The binder covered a surface of an RNase H type-1 domain-containing protein from Brassicaceae where an exposed β-strand edge lay beside helices bearing both hydrophobic and acidic side chains. All structures and outcomes described here were computed, with variants judged on their predicted interfaces and no affinity measured.

Target sequence: MYFCYIDGAWREHDAFTDQGWYCQKINSEDVMMGAMNLRRSLSLLHAECEALIWATECMKTLQFSDVVFVTDCSQLVKMVSSPEEWPAFATHMEEFCRSKTFFPNFTIRYISRAQNTMADKLARGARSSPSAMLYVDSLPPVWLSEPVAP

Starting design, a 70-residue minibinder: MKEEAQRERQEALAREVRRILKAAGREDEPVVIHIGNSKLSPEEELEVARALAKYYIRQLERWAEEVRRQ

Predicted complex (target, then binder):
């Protein structure tokens, strides 16, 4: 069983939206992590939704099907529970629901932003890339272990 | 030796990603894909790189299609 923490980072004037996920196997030191930047989303909520979609595609590609997804975005949890109430996200939810079929007991849970530190750092770190990038590794990228400038 | 083998694996991943981008008409796309995992074989890493490159292309095409329909 894995816990996959997700976060999307979005700023109105940035060229890219940034996404991060941090996946940890329960009762193990095994971890995987991802970072990506892609063309700027329409909004922060779009960025969070797209981060979930990307995280589910990554877990599927890695063959991790027993996963609890964790987000600091309460609106995303509500959207996944009642996607018909979010017509502006119909296309995103259609794509997500196709990926969701890979997970026999799909679960998404809310945590506070203060408890979502690794996914947040991965997303924000991808922001510094001058071009689109996708990172998937069991080892952290260089920027994750470096101190943040004051 | 291990460093050289890792470099060769990353170069093979990059070549495969570029092949997929070229086939999709995106050969000039400035995207960098990094995949690593000490538990994956080089062949498994390559399969992950293919899947991620195709996913990325599908996202670009979906967005471009939405814009064109307006």
């Amino acid at each position: 069983m894995y816990f996959c923490y997700i976060d999307g980072a979005w700023r109105e004037h940035d060229a890219f939206t940034d996404q991060g996920w941090y996946c940890q196997k329960i009762n193990s030191e095994d971890v995987m992590m991802g970072a990506m930047n892609l063309r700027r989303s329409l909004s922060l909520l779009h960025a969070e939704c797209e981060a979930l979609i990307w995280a589910t595609e990554c877990m599927k590609t890695l063959q991790f099907s027993d996963v609890v997804f964790v987000t600091d975005c309460s609106q995303l949890v509500k959207m996944v529970s009642s996607p018909e109430e979010w017509p502006a996200f119909a296309t995103h939810m259609e794509e997500f629901c196709r990926s969701k079929t890979f997970f026999p007991n799909f679960t998404i849970r809310y945590i506070s932003r203060a408890q979502n530190t690794m996914a947040d750092k991965l997303a924000r770190g991808a922001r510094s890339s001058p071009s689109a990038m996708l990172y998937v590794d069991s080892l952290p990228p260089v920027w994750l272990s470096e101190p943040v400038a004051p | 030796m291990k460093e050289e083998a890792q470099r060769e694996r990353q170069e093979a991943l990059a070549r495969e990603v570029r092949r997929i981008l070229k086939a999709a008409g995106r050969e000039d796309e400035p995207v960098v894909i990094h995949i690593g995992n000490s538990k994956l074989s080089p062949e498994e890493e390559l399969e992950v790189a293919r899947a991620l490159a195709k996913y990325y292309i599908r996202q670009l095409e979906r967005w471009a299609e939405e814009v064109r329909r307006q």

In the starting model, the binder's Val32, His34 and Gly36 made backbone hydrogen bonds along the target's Ala132, Leu134 and Val136. The binder's second helix lay alongside, reaching from target Thr61 to target Glu95. A script chose the substitutions, and each variant was built on and compared with the best design so far, termed the working design.

## Variant 1: V31I/H34M

The first variant, V31I/H34M, was predicted to hurt binding. Binder Val31 had rested on target Ala132, while His34 had paired with the target strand, packed against its Tyr135 and hydrogen-bonded to its Asp137. The variant could not be placed reliably on the target. Loss of the histidine's polar ring was a plausible cause, although the substitutions were not separated.

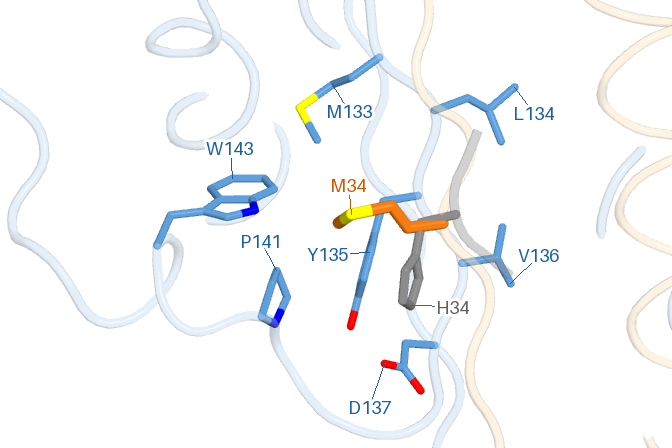
H34M near target Leu134, Tyr135, Val136 and Asp137, with the old side chain in gray, the new one in orange and target residues in blue. These views use one predicted model apiece and draw its polar contacts as dashes; the description keeps to bonds found in a majority of the models.

## Variant 2: V32E/I33V/K39A

In the V32E/I33V/K39A variant, predicted recognition of the target was poorer than in the working design. On the binder strand, Glu32 kept the backbone pairing and Val33 still met target Leu134. In the following loop, alanine removed the salt bridge from Lys39 to target Asp30, which may have outweighed a new contact between binder Arg62 and target His92.

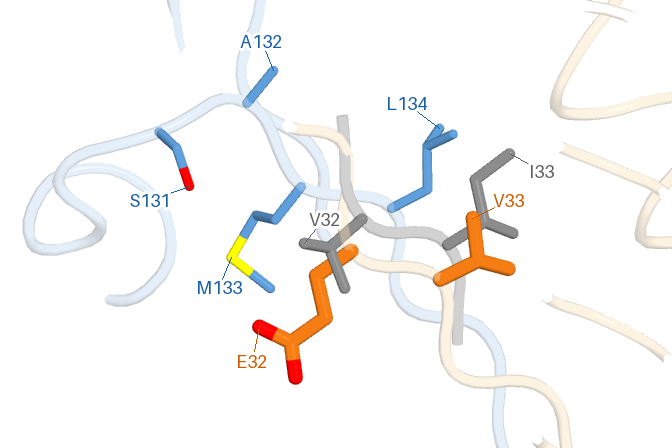
V32E/I33V beside target Ala132, Met133 and Leu134.

## Variant 3: V32F/H34V/Y55V

With V32F/H34V/Y55V, the binder was expected to engage the target less readily, and no dependable bound model emerged. Two substitutions fell on the pairing strand, and the third removed a helical tyrosine that had lain against target Trp54 and Glu57. Valine offers neither the reach nor the side-chain hydrogen bonding of histidine or tyrosine, which may have mattered at either site.

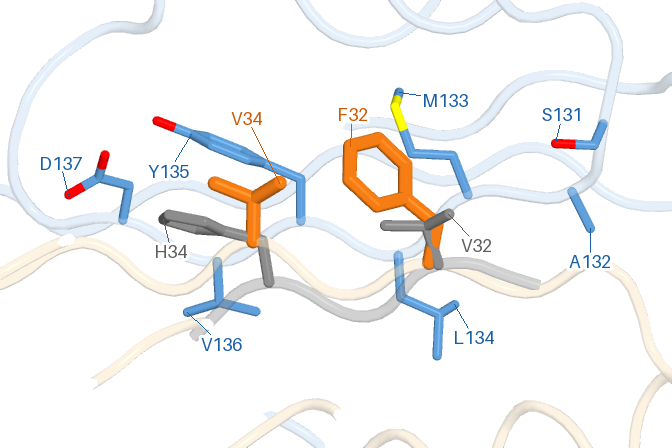
V32F/H34V along the target segment from Ser131 to Asp137.

## Variant 4: V48I/L52N

The predicted affinity of V48I/L52N, set against the working design, came out ahead. On the second helix, the larger Ile48 reached target Leu62 as well as Thr61. Asn52 gave up leucine's contact with target Val136 but stayed on Leu134 and hydrogen-bonded to Trp54, whose ring nitrogen offers a polar partner in a hydrophobic patch.

Binder Ile35 now covered target Val136, Tyr55 bonded to the backbone of target Glu50, and Arg62 met target His92. The helix may have become better seated overall, and both substitutions were carried forward.

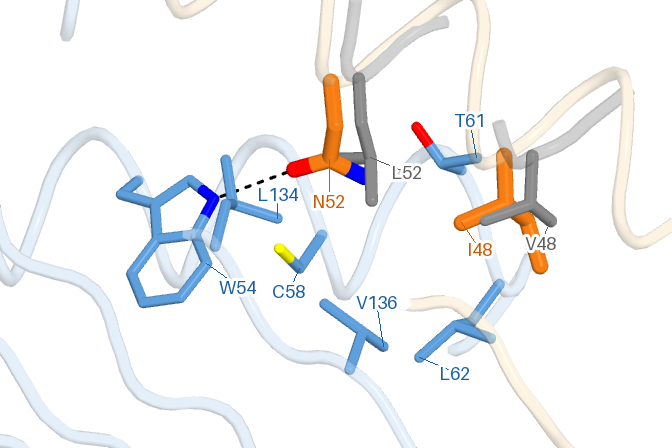
V48I/L52N among target Trp54, Thr61, Leu62, Leu134 and Val136.

## Variant 5: E29Y/I48H

The outcome of E29Y/I48H was a large loss of predicted binding. Binder loop position 29 exchanged a salt bridge with target Arg39 for packing on Ala132. His48 touched target Thr61, Leu62 and Val136, but binder Ile33, Ile35 and Tyr56 lost packing along the target's edge segment. A polar ring may have fitted this largely hydrophobic patch poorly, though the missing salt bridge could also have contributed.

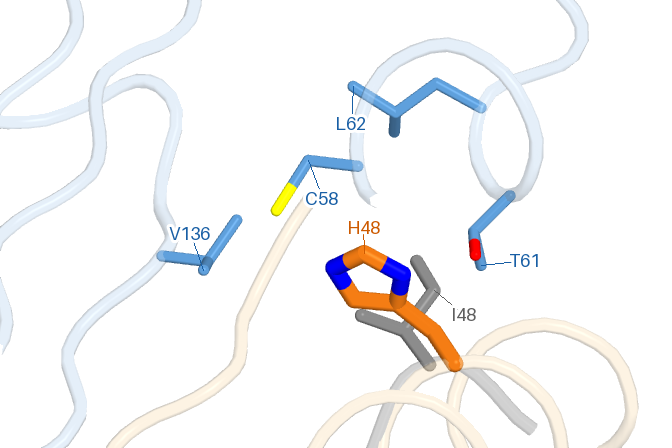
I48H near target Thr61, Leu62 and Val136.

## Variant 6: I33V/R62A

With I33V/R62A, modelled binding suffered greatly. Binder Arg62 had lain against target His92 and formed a salt bridge with Glu95, neither of which alanine could reach. The shorter Val33 only grazed target Leu134, and binder Ile35 left target Val136. Removing a positive charge beside an acidic residue was a likely cause, although its effect was not isolated.

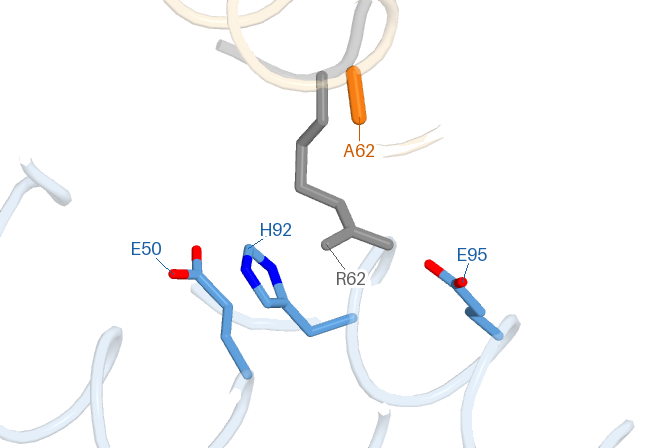
R62A near target Glu50, His92 and Glu95.

## Variant 7: V32E/I33V/Y56R

The combination V32E/I33V/Y56R was predicted to help binding. Binder Tyr56 had rested on target Leu38 and Ala132, whereas Arg56 lay along Met36 and hydrogen-bonded to the backbones of Asn37 and Met133. Arginine suits such a site because its long stem can pack while its tip donates to carbonyl oxygens. Glu32 preserved the strand pairing, Val33 skimmed target Leu134, and Asn52 lost its bond to target Trp54.

All three substitutions were kept. Since V32E/I33V had also appeared in the unfavorable variant 2, Arg56 was the likeliest source of the gain, though the backgrounds differed.

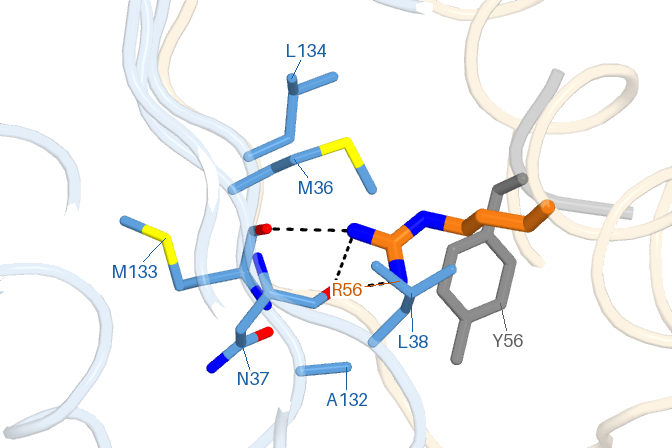
Y56R among target Met36, Asn37, Leu38, Ala132 and Met133.

## Variant 8: A49I/N52Q/R58E

In the A49I/N52Q/R58E variant, computed recognition was far poorer, and no reliable complex was obtained. Binder Arg58 had formed salt bridges with target Glu57 and Glu95, so glutamate there probably turned attraction into repulsion. Enlarging binder Ala49 and Asn52, both next to target Leu134, may also have crowded the interface.

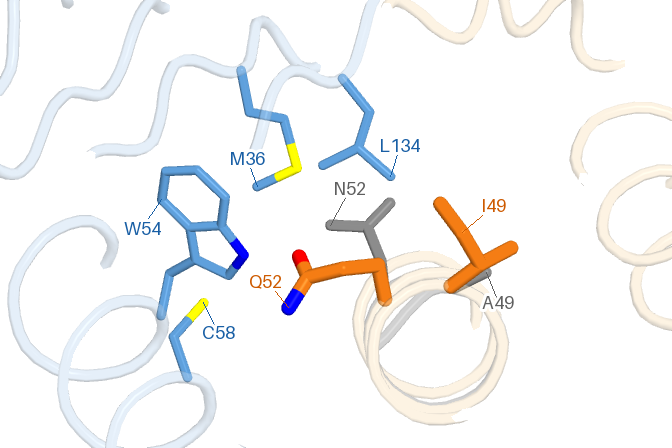
A49I/N52Q near target Met36, Trp54 and Leu134.

## Variant 9: E32Q/Y55E/L60M

Carrying E32Q/Y55E/L60M, the design was predicted to bind less readily. Binder Tyr55 had packed among target Gln19, Met36, Ile53 and Trp54, hydrogen-bonding to Gln19 and the Glu50 backbone. Glu55 retained only the packing on target Trp54 and brought a negative charge close to Glu50, a probable penalty. Binder Met60 lost leucine's contact with target Arg39, while Gln32 maintained the strand pairing.

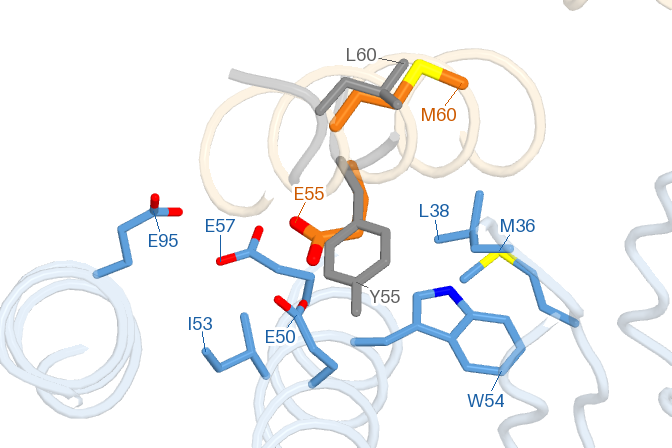
Y55E/L60M near target Met36, Leu38, Glu50, Ile53 and Trp54.

## Variant 10: K39N/N52L/Y55E

The predicted affinity of K39N/N52L/Y55E came out far behind that of the working design, with no trustworthy placement of the binder. Tyr55 again became an acid, and the lysine that had paired with target Asp30 was removed. Leucine at binder position 52 had been accommodated in the starting design, so the two charge changes seemed the likelier causes.

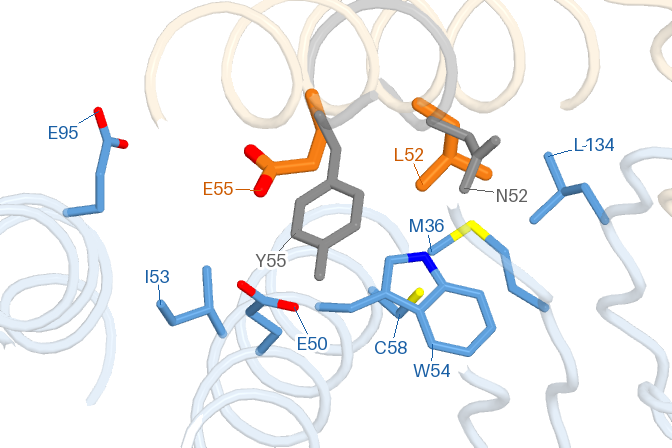
N52L/Y55E near target Met36, Glu50, Trp54 and Leu134.

## Variant 11: A49I/R58E/R62L

The outcome of A49I/R58E/R62L was a large loss of computed binding, and the binder's position became uncertain. Its Arg58 and Arg62 had together engaged target Glu57, Thr91, His92 and Glu95. Replacing them with an acid and a hydrophobic residue probably destroyed the charge complementarity. As in variant 8, crowding by Ile49 could not be excluded.

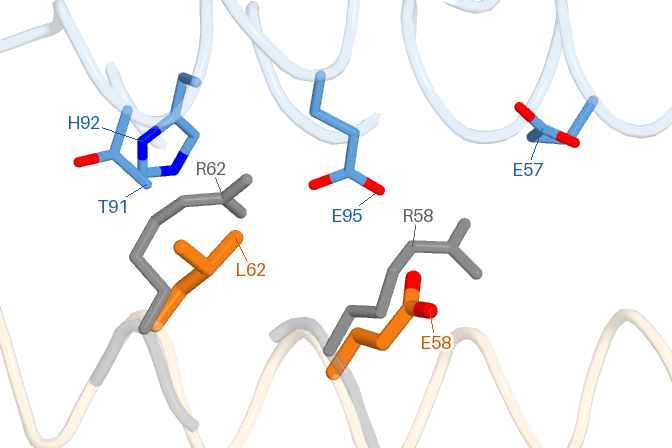
R58E/R62L facing target Glu57, Thr91, His92 and Glu95.

## Variant 12: R18Q/A51K

With R18Q/A51K, predicted binding was essentially unaffected. Position 18, on the binder's first helix, made no lasting target contact in either form. Lys51 hydrogen-bonded to target Thr61, which alanine had only brushed, but a bond from a flexible lysine may gain little over one to water. The working design was retained.

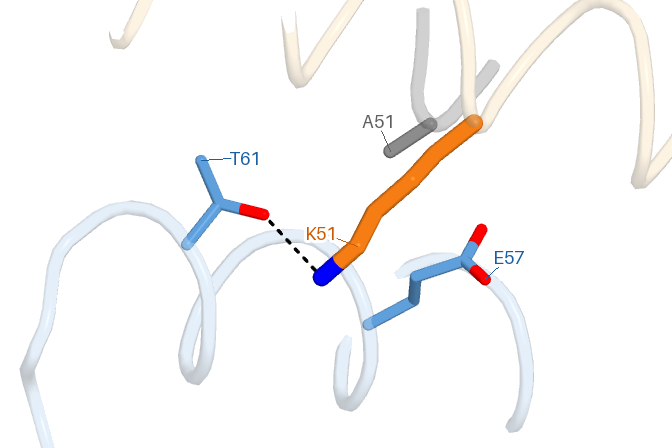
A51K beside target Glu57 and Thr61.

## Variant 13: N37H/Y55M/R62I

The N37H/Y55M/R62I substitutions were predicted to hurt binding severely. Binder Met55 still packed on target Ile53 and Trp54, and Ile62 on target Thr91 and His92, but the hydrogen bonds and salt bridge of the former residues were gone. In the binder loop, His37 lost asparagine's contact with target Met32 and its backbone bond to Asp137. Packing alone apparently could not replace these polar interactions.

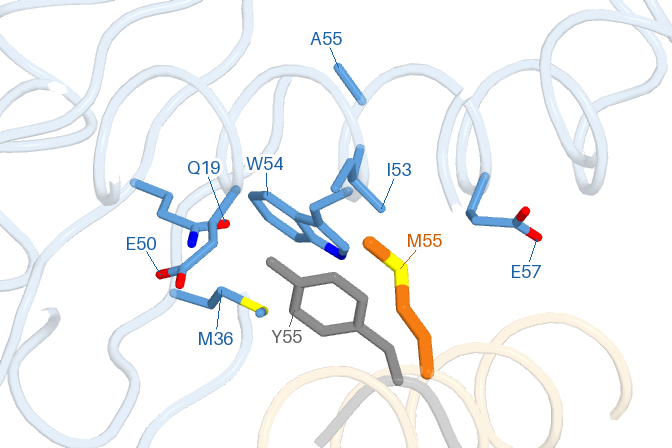
Y55M among target Gln19, Glu50, Ile53, Trp54 and Glu57.

## Variant 14: M1S/P30K/E44Q

In the M1S/P30K/E44Q variant, predicted recognition improved over the working design. Binder position 1 had no persistent target contact, while position 30 remained at the fringe of target Ala132 and position 44 at that of target Thr61. The contacts did not explain the gain. All three substitutions were carried forward.

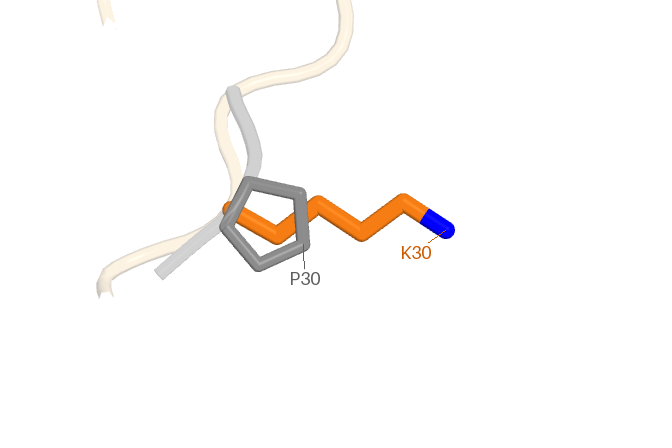
P30K, with no target residue close enough to be drawn.

## Variant 15: V17A/N37H/Q59R

With V17A/N37H/Q59R, the design was expected to bind less readily. This was despite binder Arg59 keeping glutamine's contact with target Leu38 and adding a salt bridge to Glu50 and hydrogen bonds to Ser41 and the Arg39 backbone. His37 scarcely reached target Asp137, and Ala17 lay outside the interface. Binder Leu60 lost its contact with target Arg39, and Arg62 a hydrogen bond to target Thr91. Those losses, or an effect of V17A on the fold, may have offset the new bonds.

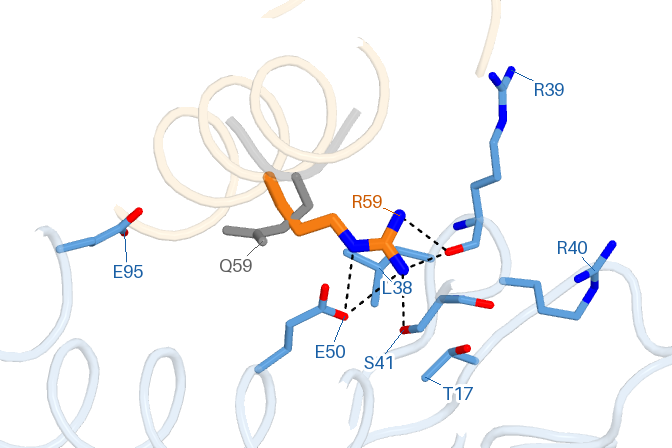
Q59R near target Leu38, Arg39, Ser41 and Glu50.

## Variant 16: S38E/A51K

The computed affinity of S38E/A51K came out about even with that of the working design, which was retained. Binder Lys51 bonded to target Thr61 and formed a salt bridge with Glu57, but binder Arg58 lost its own bridge to that glutamate. In the loop, Glu38 gave up serine's hydrogen bond to target Ser138. Gains and losses appeared to cancel.

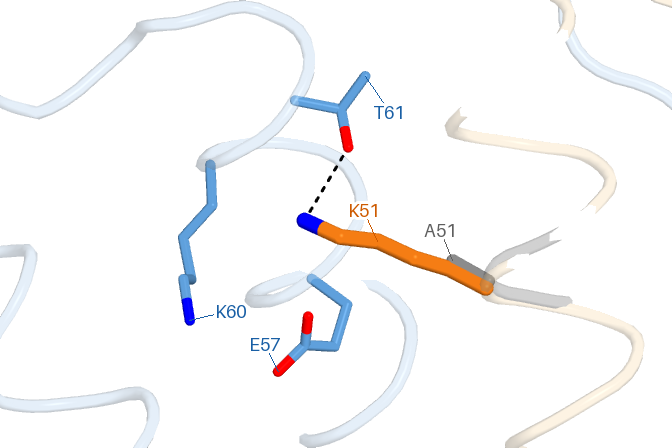
A51K beside target Glu57, Lys60 and Thr61.

## Variant 17: V31I/S38R/N52Q

The outcome of V31I/S38R/N52Q was a loss of predicted binding. Binder Ile31 kept valine's contacts, and Arg38 traded the bond to target Ser138 for packing on Leu139. Gln52 hydrogen-bonded to target Trp54 but left Met36, while binder Ile48 lost target Val136 and Tyr55 lost its bond to target Gln19. The longer amide may have displaced its helical neighbors, though the loop change could also have been responsible.

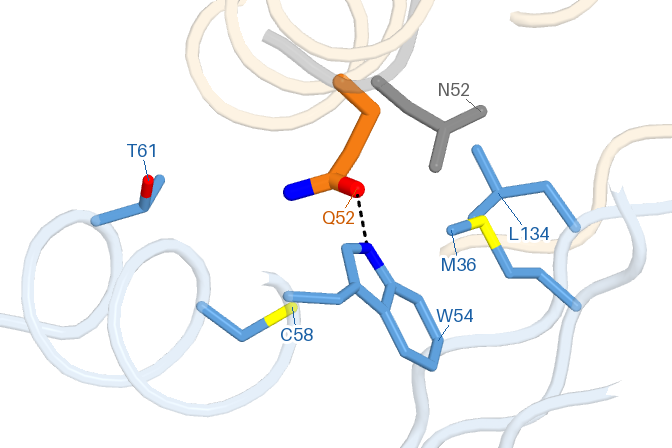
N52Q near target Met36, Trp54 and Leu134.

## The final design

The best design overall was variant 14, which carried M1S/P30K/V32E/I33V/E44Q/V48I/L52N/Y56R. It was predicted to bind far better than the starting design, and its interface was modelled with confidence.

Final sequence: SKEEAQRERQEALAREVRRILKAAGREDEKVEVHIGNSKLSPEQELEIARANAKYRIRQLERWAEEVRRQ

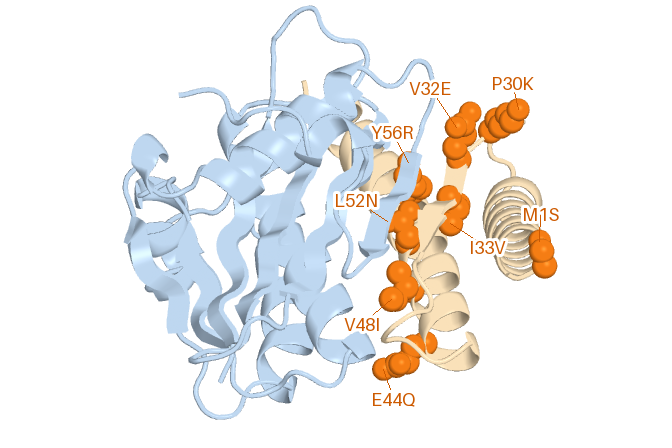
The final complex, with the target in pale blue, the binder in pale orange and side chains that differ from the start as orange spheres.

## What the target wants from a binder

The predictions favored a strand paired with the target's exposed edge through the backbones of binder positions 32, 34 and 36. Position 32 kept this pairing as valine, glutamate or glutamine. His34 also engaged target Tyr135 and Asp137, and both variants that replaced it fared worse.

On the second helix, the favored design placed an aliphatic Ile48 against target Thr61 and Val136, and a compact Asn52 against target Met36 and Leu134. Beyond these, it relied on side chains that both packed and hydrogen-bonded: Tyr55 beside target Trp54, and Arg56 reaching the target backbone. Binder Arg58 and Arg62 supplied positive charge to the acidic patch of target Glu57 and Glu95.

The predictions argued against acids at binder positions 55 and 58, nonpolar replacements at 34, 55 and 62, histidine at 48, and added bulk at 49 and 52. Extra bonds from positions 51 and 59 came with no net benefit. Because every variant combined substitutions, these preferences for individual positions remain inferences.